# A nanobody against the Rho-binding antiterminator of Paraglaciecola

The surface this nanobody covers on the Rho-binding antiterminator of Paraglaciecola is a patch of β-strands and neighboring loops, where nonpolar side chains lie among polar and charged ones. All structures and binding effects described here come from computation, and none from experiment.

Target sequence: MEVNKGIACDLYDYLEIACMYRYQIRLILKSGEVLLGVPKTTVIEDKKELLLLECGSNQRQKIATLNLKTMEVLTANAKFTRIEF

Starting nanobody: QVQLQESGGGLVQAGGSLRLSCAASGTTFSIIWGGWYRQAPGKERELVAGIFIGGSTNYADSVKSRFTISRDNAKNTVYLQMNSLKPEDTAVYYCAAYLDDGSTIRYWGQGTQVTVSS

A model of the two together, with the target as the first chain:
Amino acid sequence: MEVNKGIACDLYDYLEIACMYRYQIRLILKSGEVLLGVPKTTVIEDKKELLLLECGSNQRQKIATLNLKTMEVLTANAKFTRIEF
Amino acid sequence: QVQLQESGGGLVQAGGSLRLSCAASGTTFSIIWGGWYRQAPGKERELVAGIFIGGSTNYADSVKSRFTISRDNAKNTVYLQMNSLKPEDTAVYYCAAYLDDGSTIRYWGQGTQVTVSS
């Protein structure tokens, strides 16, 4: 996964901030799939980095960070509002 | 065709209250995220409150403790209760929503004016 050095933080920093502050987010995957939830943390499983997203009613999804296309932040006064991966 | 229908705006004295409503019509799909934005003259539109279908909420610092966002899933409606209003709250308020209709579109209402006089 390539980090965009032209932005104030690298792409992993944005995911870490969203997890830390428990932002409400909307993810668009490269597949076109759309997910809404609160990111919890990232983990490594089978040599892949996965984002753990809590999607209401205690349901969690594991999303390969390689598959992320867009993250929109739906929390007011967030440090950022939209990240393209 | 999906429409977000806003109501409840108007003129109110400082310290007063208003309740905004936003109903999704033209669809059978539920609101999975609803939000209220506002835009004062000469300023950028800002998110003031958001709510997920599961009920979790967030608020801008400038309205925290005075505004309450809520939802009625049976009516597919999102509300903004605005208490202790200040002249600084004067703005056009816009409802926005994502539906569980598989689209990537953020739907918007037409806006409702809220004017708080001193």
């Amino acid at each position: 996964m390539e980090v965009n050095k032209g932005i104030a933080c690298d792409l992993y920093d944005y995911l870490e901030i969203a997890c830390m502050y428990r932002y409400q987010i909307r993810l668009i995957l490269k597949s076109g799939e759309v997910l809404l939830g609160v990111p919890k943390t990232t983990v490594i499983e089978d040599k892949k980095e996965l984002l753990l997203l809590e999607c209401g009613s205690n349901q969690r999804q594991k999303i390969a960070t390689l598959n992320l296309k867009t993250m929109e932040v739906l929390t007011a006064n967030a440090k950022f509002t939209r990240i393209e991966f | 065709q999906v429409q977000l229908q806003e109501s409840g705006g108007g003129l109110v004295q400082a310290g007063g209250s208003l309740r905004l409503s936003c109903a999704a019509s033209g669809t059978t799909f539920s609101i999975i995220w609803g939000g209220w934005y506002r835009q004062a003259p000469g300023k950028e539109r800002e998110l003031v409150a958001g709510i997920f279908i599961g009920g979790s909420t967030n608020y801008a610092d400038s309205v925290k403790s005075r505004f309450t966002i809520s939802r009625d899933n049976a009516k597919n409606t999102v509300y903004l209760q605005m208490n202790s209003l200040k002249p600084e709250d004067t703005a056009v308020y816009y409802c926005a929503a994502y539906l569980d209709d598989g689209s990537t579109i953020r739907y918007w209402g037409q806006g409702t004016q809220v004017t708080v006089s001193s």

Residues are numbered sequentially along each chain, with no antibody numbering scheme. The target's strands supply R26, V34, L36, G37, V38, G56 and E72, and its loops supply Q24 and L74 through N77. The nanobody meets them with its three binding loops (CDR1, CDR2 and CDR3) and part of its framework. Each trial makes replacements in the running best, initially the starting nanobody, and is compared with it.

## Trial 1: I32R+Y59G

I32R+Y59G is expected to weaken binding greatly. The binder's I32, in CDR1, rests against target L36, while its Y59, in CDR2, grazes target A76 and N77. The variant has no reliable pose. Arginine brings charge to a nonpolar contact and glycine may loosen the backbone, so either could be responsible.

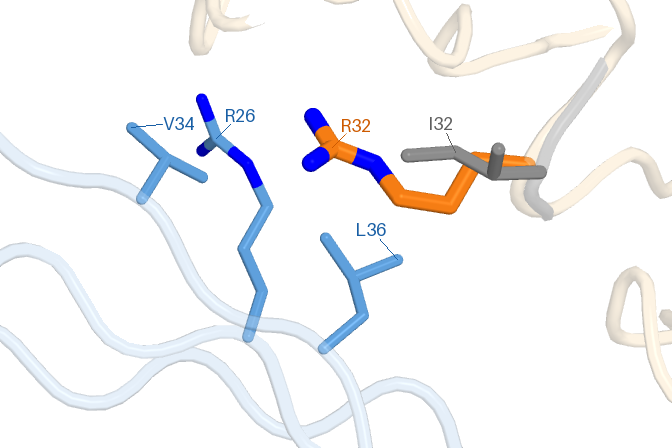
I32R near target R26, V34 and L36, with the variant laid onto the earlier pose (old side chain gray, new one orange, target residues blue). Here and below, any dashes link polar atoms that lie close in one sampled model; the text follows the consensus of the predictions, so the two can differ.

## Trial 2: S56T+R106L

Modeling suggests that, upon S56T+R106L, the binder loses affinity. In CDR2, T56 keeps the backbone hydrogen bond to target Q24 but lacks the one made by serine's side chain. In CDR3, uncharged L106 cannot maintain arginine's salt bridge to target E72. Both losses may contribute.

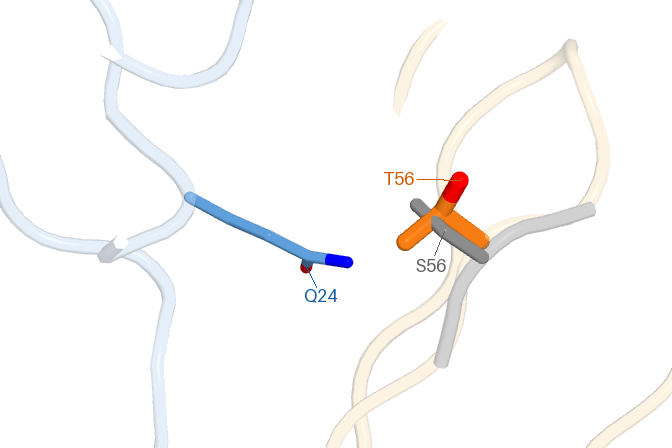
S56T beside target Q24.

## Trial 3: I51T

Taken on its own, I51T appears to favor binding in the model. This CDR2 residue only brushes target Q24, whether as isoleucine or as the smaller, more polar threonine, so the contacts do not explain the gain. I51T enters the running best.

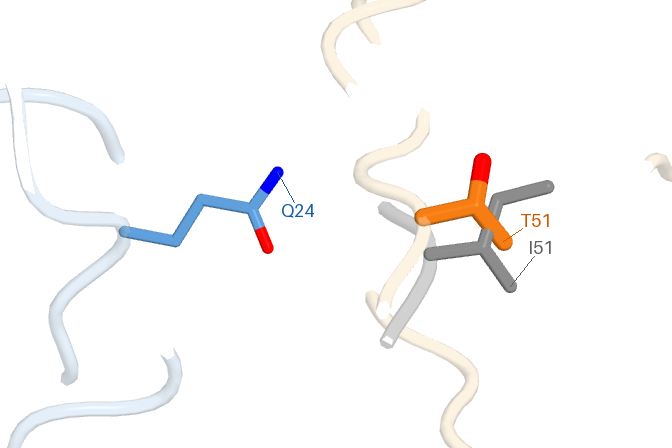
I51T beside target Q24.

## Trial 4: T57D+Y98L

T57D+Y98L probably impairs binding severely, according to the prediction. The binder's T57, in CDR2, has little contact with target Q24. Its Y98, in CDR3, lies against target R26, L36 and L74 and hydrogen-bonds to E72. No dependable pose emerges for the variant. Leucine lacks tyrosine's broad ring and hydroxyl, though the added charge at 57 may also matter.

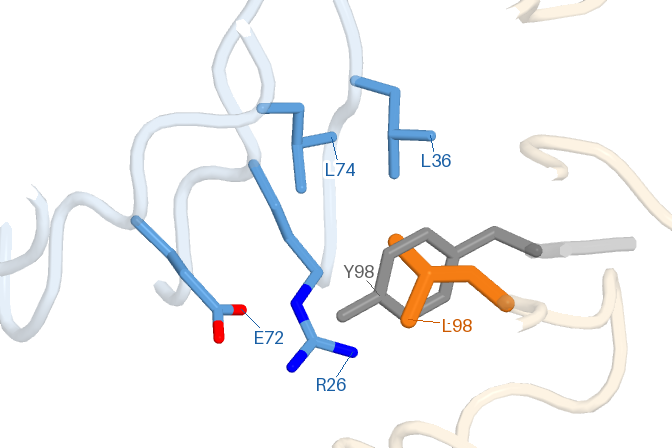
Y98L with target R26, L36, E72 and L74.

## Trial 5: G54Y+Y98F

G54Y+Y98F is expected to weaken binding. In CDR2, Y54 presses on target G56, which glycine only skimmed. The binder's F98 retains the ring contacts but loses the hydrogen bond to target E72, and its R106 now sits near the like-charged target R26. This trial cannot separate the cost of losing a hydroxyl from that of replacing a flexible glycine.

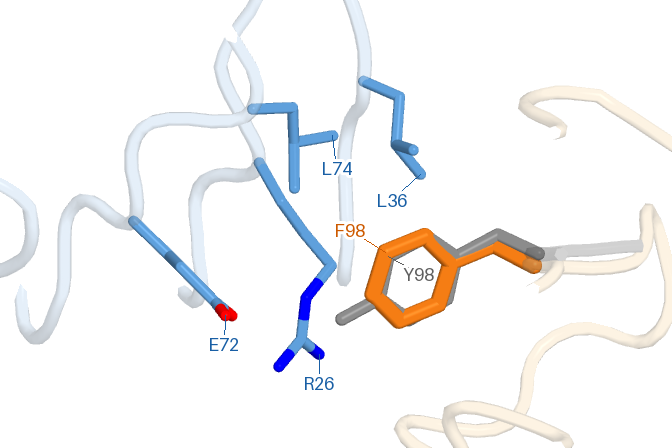
Y98F with target R26, L36, E72 and L74.

## Trial 6: F52E+T57D

Upon F52E+T57D, the modeled binder loses affinity. Its F52, in CDR2, covers target Q24, L36, G37 and C55. The variant takes a different pose, in which E52 forms a salt bridge with target R26 and D57 has no lasting contact. The new ion pair apparently does not make up for the lost packing and other changes.

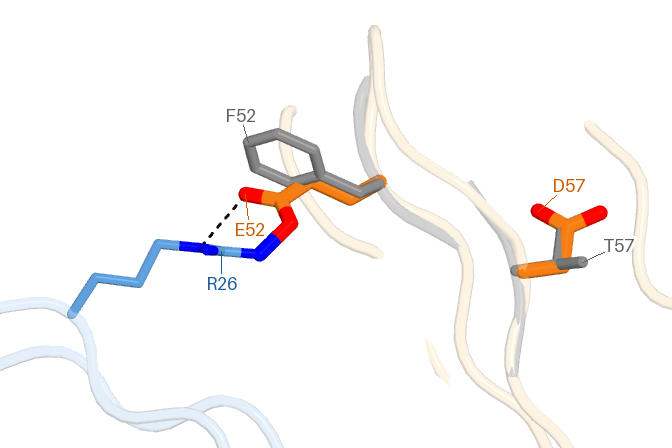
F52E+T57D with target R26, the old binder laid onto the new pose.

## Trial 7: N58D

By itself, N58D is predicted to disfavor binding strongly. The binder's N58, in CDR2, hydrogen-bonds to target Q24 and to the backbone of L74 and A76, while resting on T75. Aspartate keeps only the T75 contact and the A76 bond. The framework suffers too: binder L47 leaves target L74, and binder D61 loses its backbone hydrogen bond to target N77. An amide can both donate and accept hydrogen bonds, whereas a carboxylate only accepts, which likely explains why so similar a shape fits so poorly.

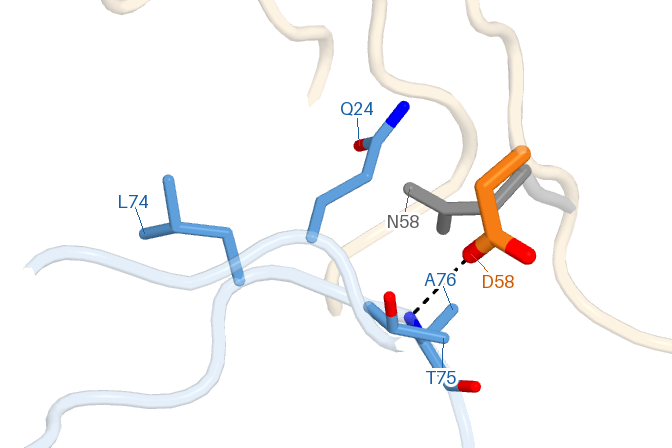
N58D with target Q24, L74, T75 and A76.

## Trial 8: W33H

W33H probably impairs binding greatly, as modeled. In CDR1, W33 hydrogen-bonds to target Q24 and leans on target L74. With histidine, no pose is convincing. Histidine can also form hydrogen bonds, but its smaller, more polar ring may be unable to span both partners.

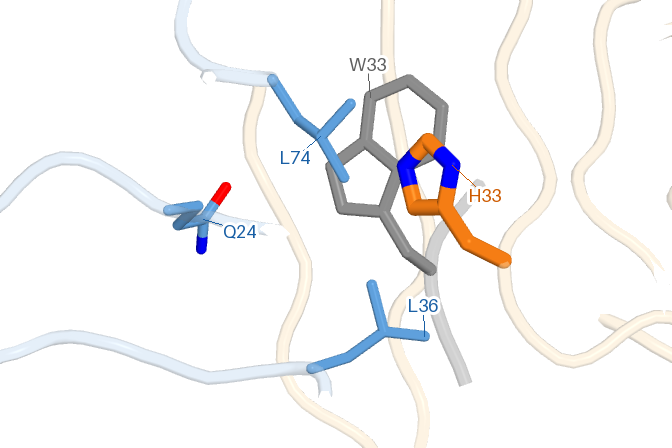
W33H with target Q24, L36 and L74.

## Trial 9: I53L

I53L is expected to weaken binding sharply. Neither isomer makes a steady contact with the target from this CDR2 position, so the interface offers no explanation. The altered branching might affect the loop's shape.

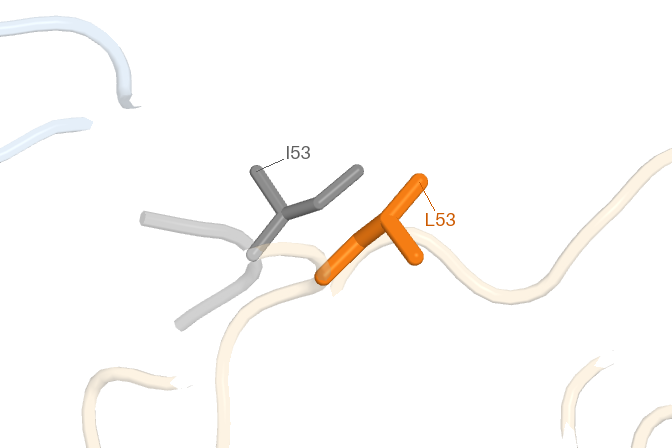
I53L, with no target residue close enough to be drawn.

## Trial 10: W33E+G54T

Modeling suggests that W33E+G54T costs the binder much of its affinity, and the pose becomes uncertain. Glutamate at binder position 33 puts a charge where tryptophan met the nonpolar target L74. Threonine at 54 replaces a glycine that skirted target G56 and S57. The result agrees with W33H, although G54T may share the blame.

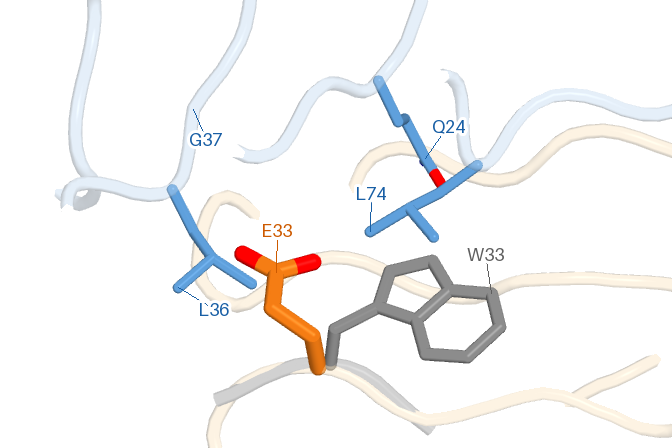
W33E near target Q24, L36, G37 and L74, with the variant laid onto the earlier pose.

## Trial 11: F52L+I105V

Taken together, F52L+I105V appears to favor binding strongly in the model. The binder's L52 stays against target Q24 and G37 but gives up phenylalanine's contacts with L36 and C55, and binder N58 now packs against Q24 as well. In CDR3, V105 loses isoleucine's glancing contact with target R26. A smaller nonpolar residue at 52 may let CDR2 settle around Q24, but neither replacement is tested alone. Both join I51T in the running best.

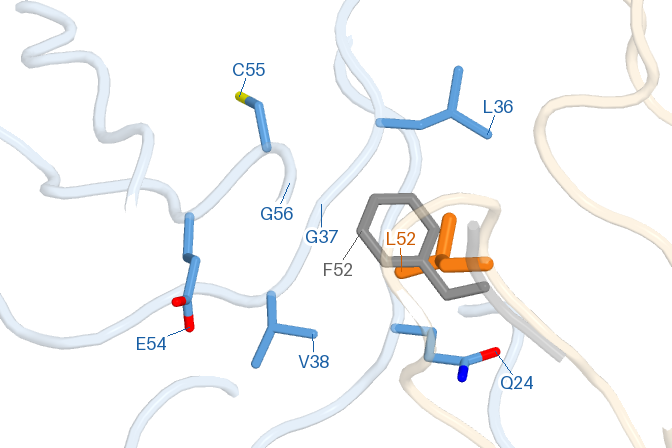
F52L with target Q24, L36, G37, V38, E54, C55 and G56.

## Trial 12: L52N+R106G

L52N+R106G probably impairs binding severely, with no trustworthy pose predicted. Asparagine at binder position 52 puts a polar group where leucine fitted against target Q24 and G37. Glycine at 106 removes the side chain that paired with target E72. Either change could unsettle the complex.

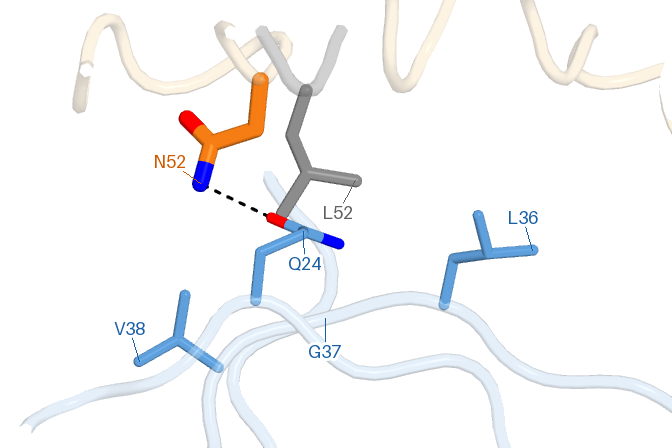
L52N with target Q24, L36, G37 and V38.

## Trial 13: T51G+S56A

T51G+S56A is expected to weaken binding. The binder's position 51 remains at the fringe of target Q24. Its A56 keeps the backbone hydrogen bond to Q24 but has no hydroxyl for the side-chain bond. That loss echoes S56T, although glycine at 51 could also make CDR2 less firm.

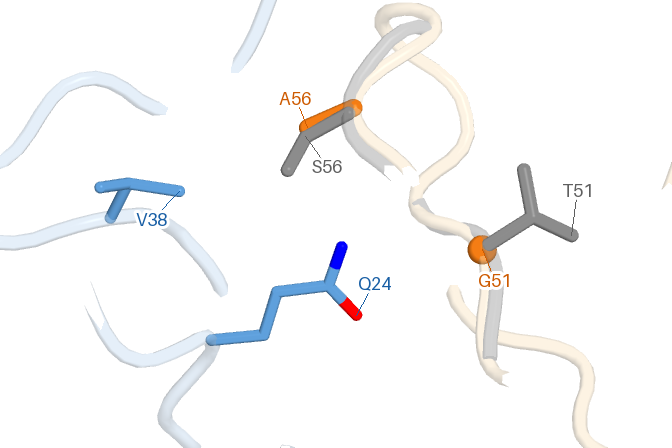
S56A and T51G with target Q24 and V38.

## Trial 14: Y98F

Modeling suggests that, upon Y98F, the binder retains about the same affinity. Phenylalanine gives up tyrosine's hydrogen bonds to target R26 and E72 but still lies against R26, L36 and L74. Binder R106 again comes near target R26. The ring thus seems to matter more than the hydroxyl, which casts suspicion on G54Y in trial 5, albeit in a different background. The running best keeps Y98.

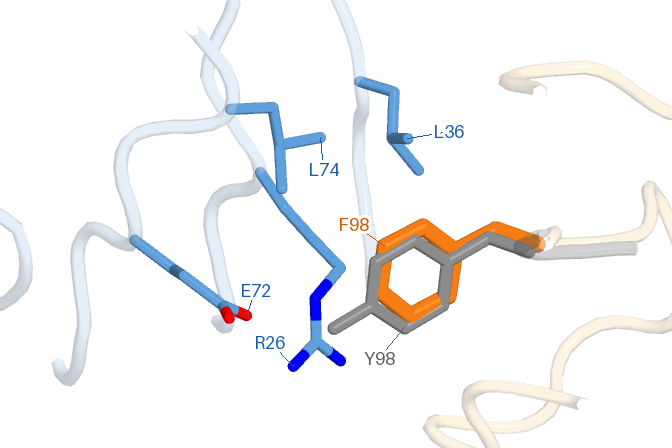
Y98F with target R26, L36, E72 and L74.

## Trial 15: G50P+Y98L

As a pair, G50P+Y98L is predicted to disfavor binding strongly, and no clear pose is found. Proline constrains the CDR2 backbone where glycine lightly touched target Q24. Leucine again removes the binder's ring from target R26, L36 and L74. Both trials containing Y98L fare badly, but neither isolates it.

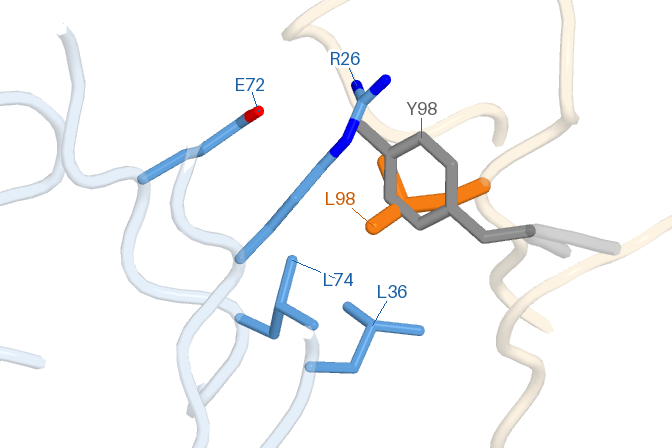
Y98L with target R26, L36, E72 and L74.

## Trial 16: Y98R

Y98R probably impairs binding greatly, and the model gives no secure pose. Arginine could in principle pair with target E72, but it also places a positive charge beside target R26 and removes the aromatic face from L36 and L74. With Y98F tolerated, this points to a preference for an uncharged ring.

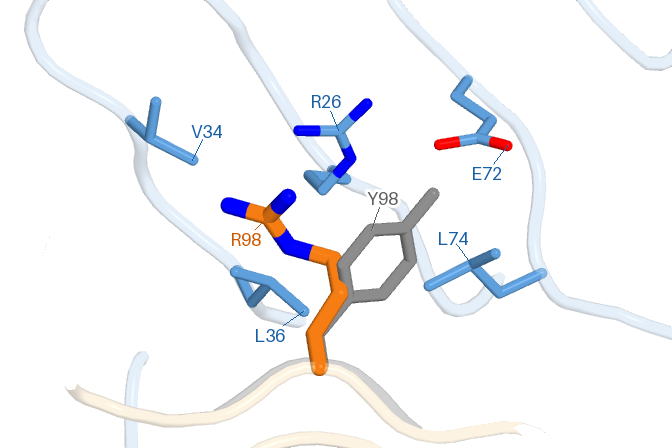
Y98R near target R26, V34, L36, E72 and L74, with the variant laid onto the earlier pose.

## Trial 17: I32M+N58Q

I32M+N58Q is expected to weaken binding. The binder's M32 preserves the contact with target L36. Its Q58 still rests on target Q24 and T75 but loses the hydrogen bonds to Q24 and the backbone of L74 and A76, while binder G50 gains a backbone bond to Q24. The longer side chain may misplace the amide, though a cost from I32M cannot be excluded.

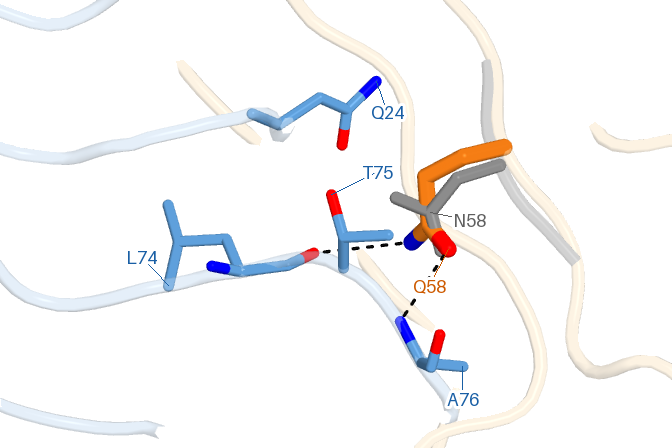
N58Q with target Q24, L74, T75 and A76.

## The resulting design

The best design overall carries I51T+F52L+I105V. It is predicted to bind far better than the starting nanobody, and its interface is modeled with confidence.

Final nanobody: QVQLQESGGGLVQAGGSLRLSCAASGTTFSIIWGGWYRQAPGKERELVAGTLIGGSTNYADSVKSRFTISRDNAKNTVYLQMNSLKPEDTAVYYCAAYLDDGSTVRYWGQGTQVTVSS

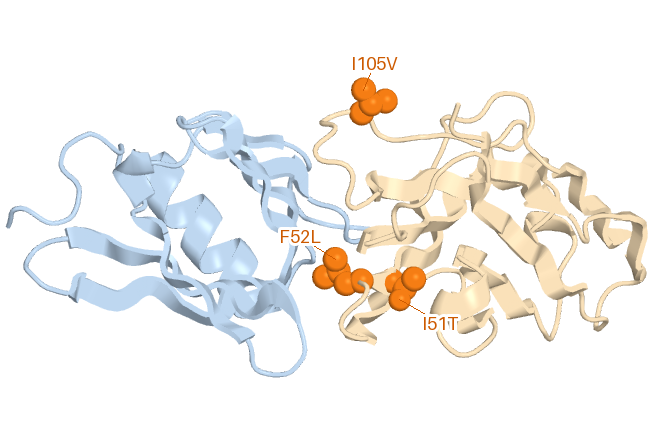
The whole final complex, with the target pale blue, the binder pale orange and the side chains that differ from the start as orange spheres.

## What this target wants from a binder

The predictions favor a binder that surrounds target Q24 with hydrogen-bonding partners: tryptophan at 33, serine at 56 and asparagine at 58. The binder's N58 also ties down the backbone of the target's L74–A76 loop, a role that seems to need a short, neutral amide. Framework L47 and D61 extend the hold along that loop.

Over target L36 and L74, the models favor nonpolar bulk from binder I32, W33 and an aromatic ring at 98, either tyrosine or phenylalanine. At 52 they favor a nonpolar residue, with the best result from leucine accompanied by V105. Threonine is preferred to isoleucine at 51. Arginine at 106 supplies a salt bridge to target E72, and both variants lacking it fare worse, though each has another replacement.

The clearest things to avoid, on these predictions, are aspartate at 58, histidine at 33, arginine at 98 and leucine at 53, despite that position's lack of contact. Paired replacements also suggest caution with charge at 32, 33 or 57, polar residues at 52, and substitutes for the glycines at 50 and 54.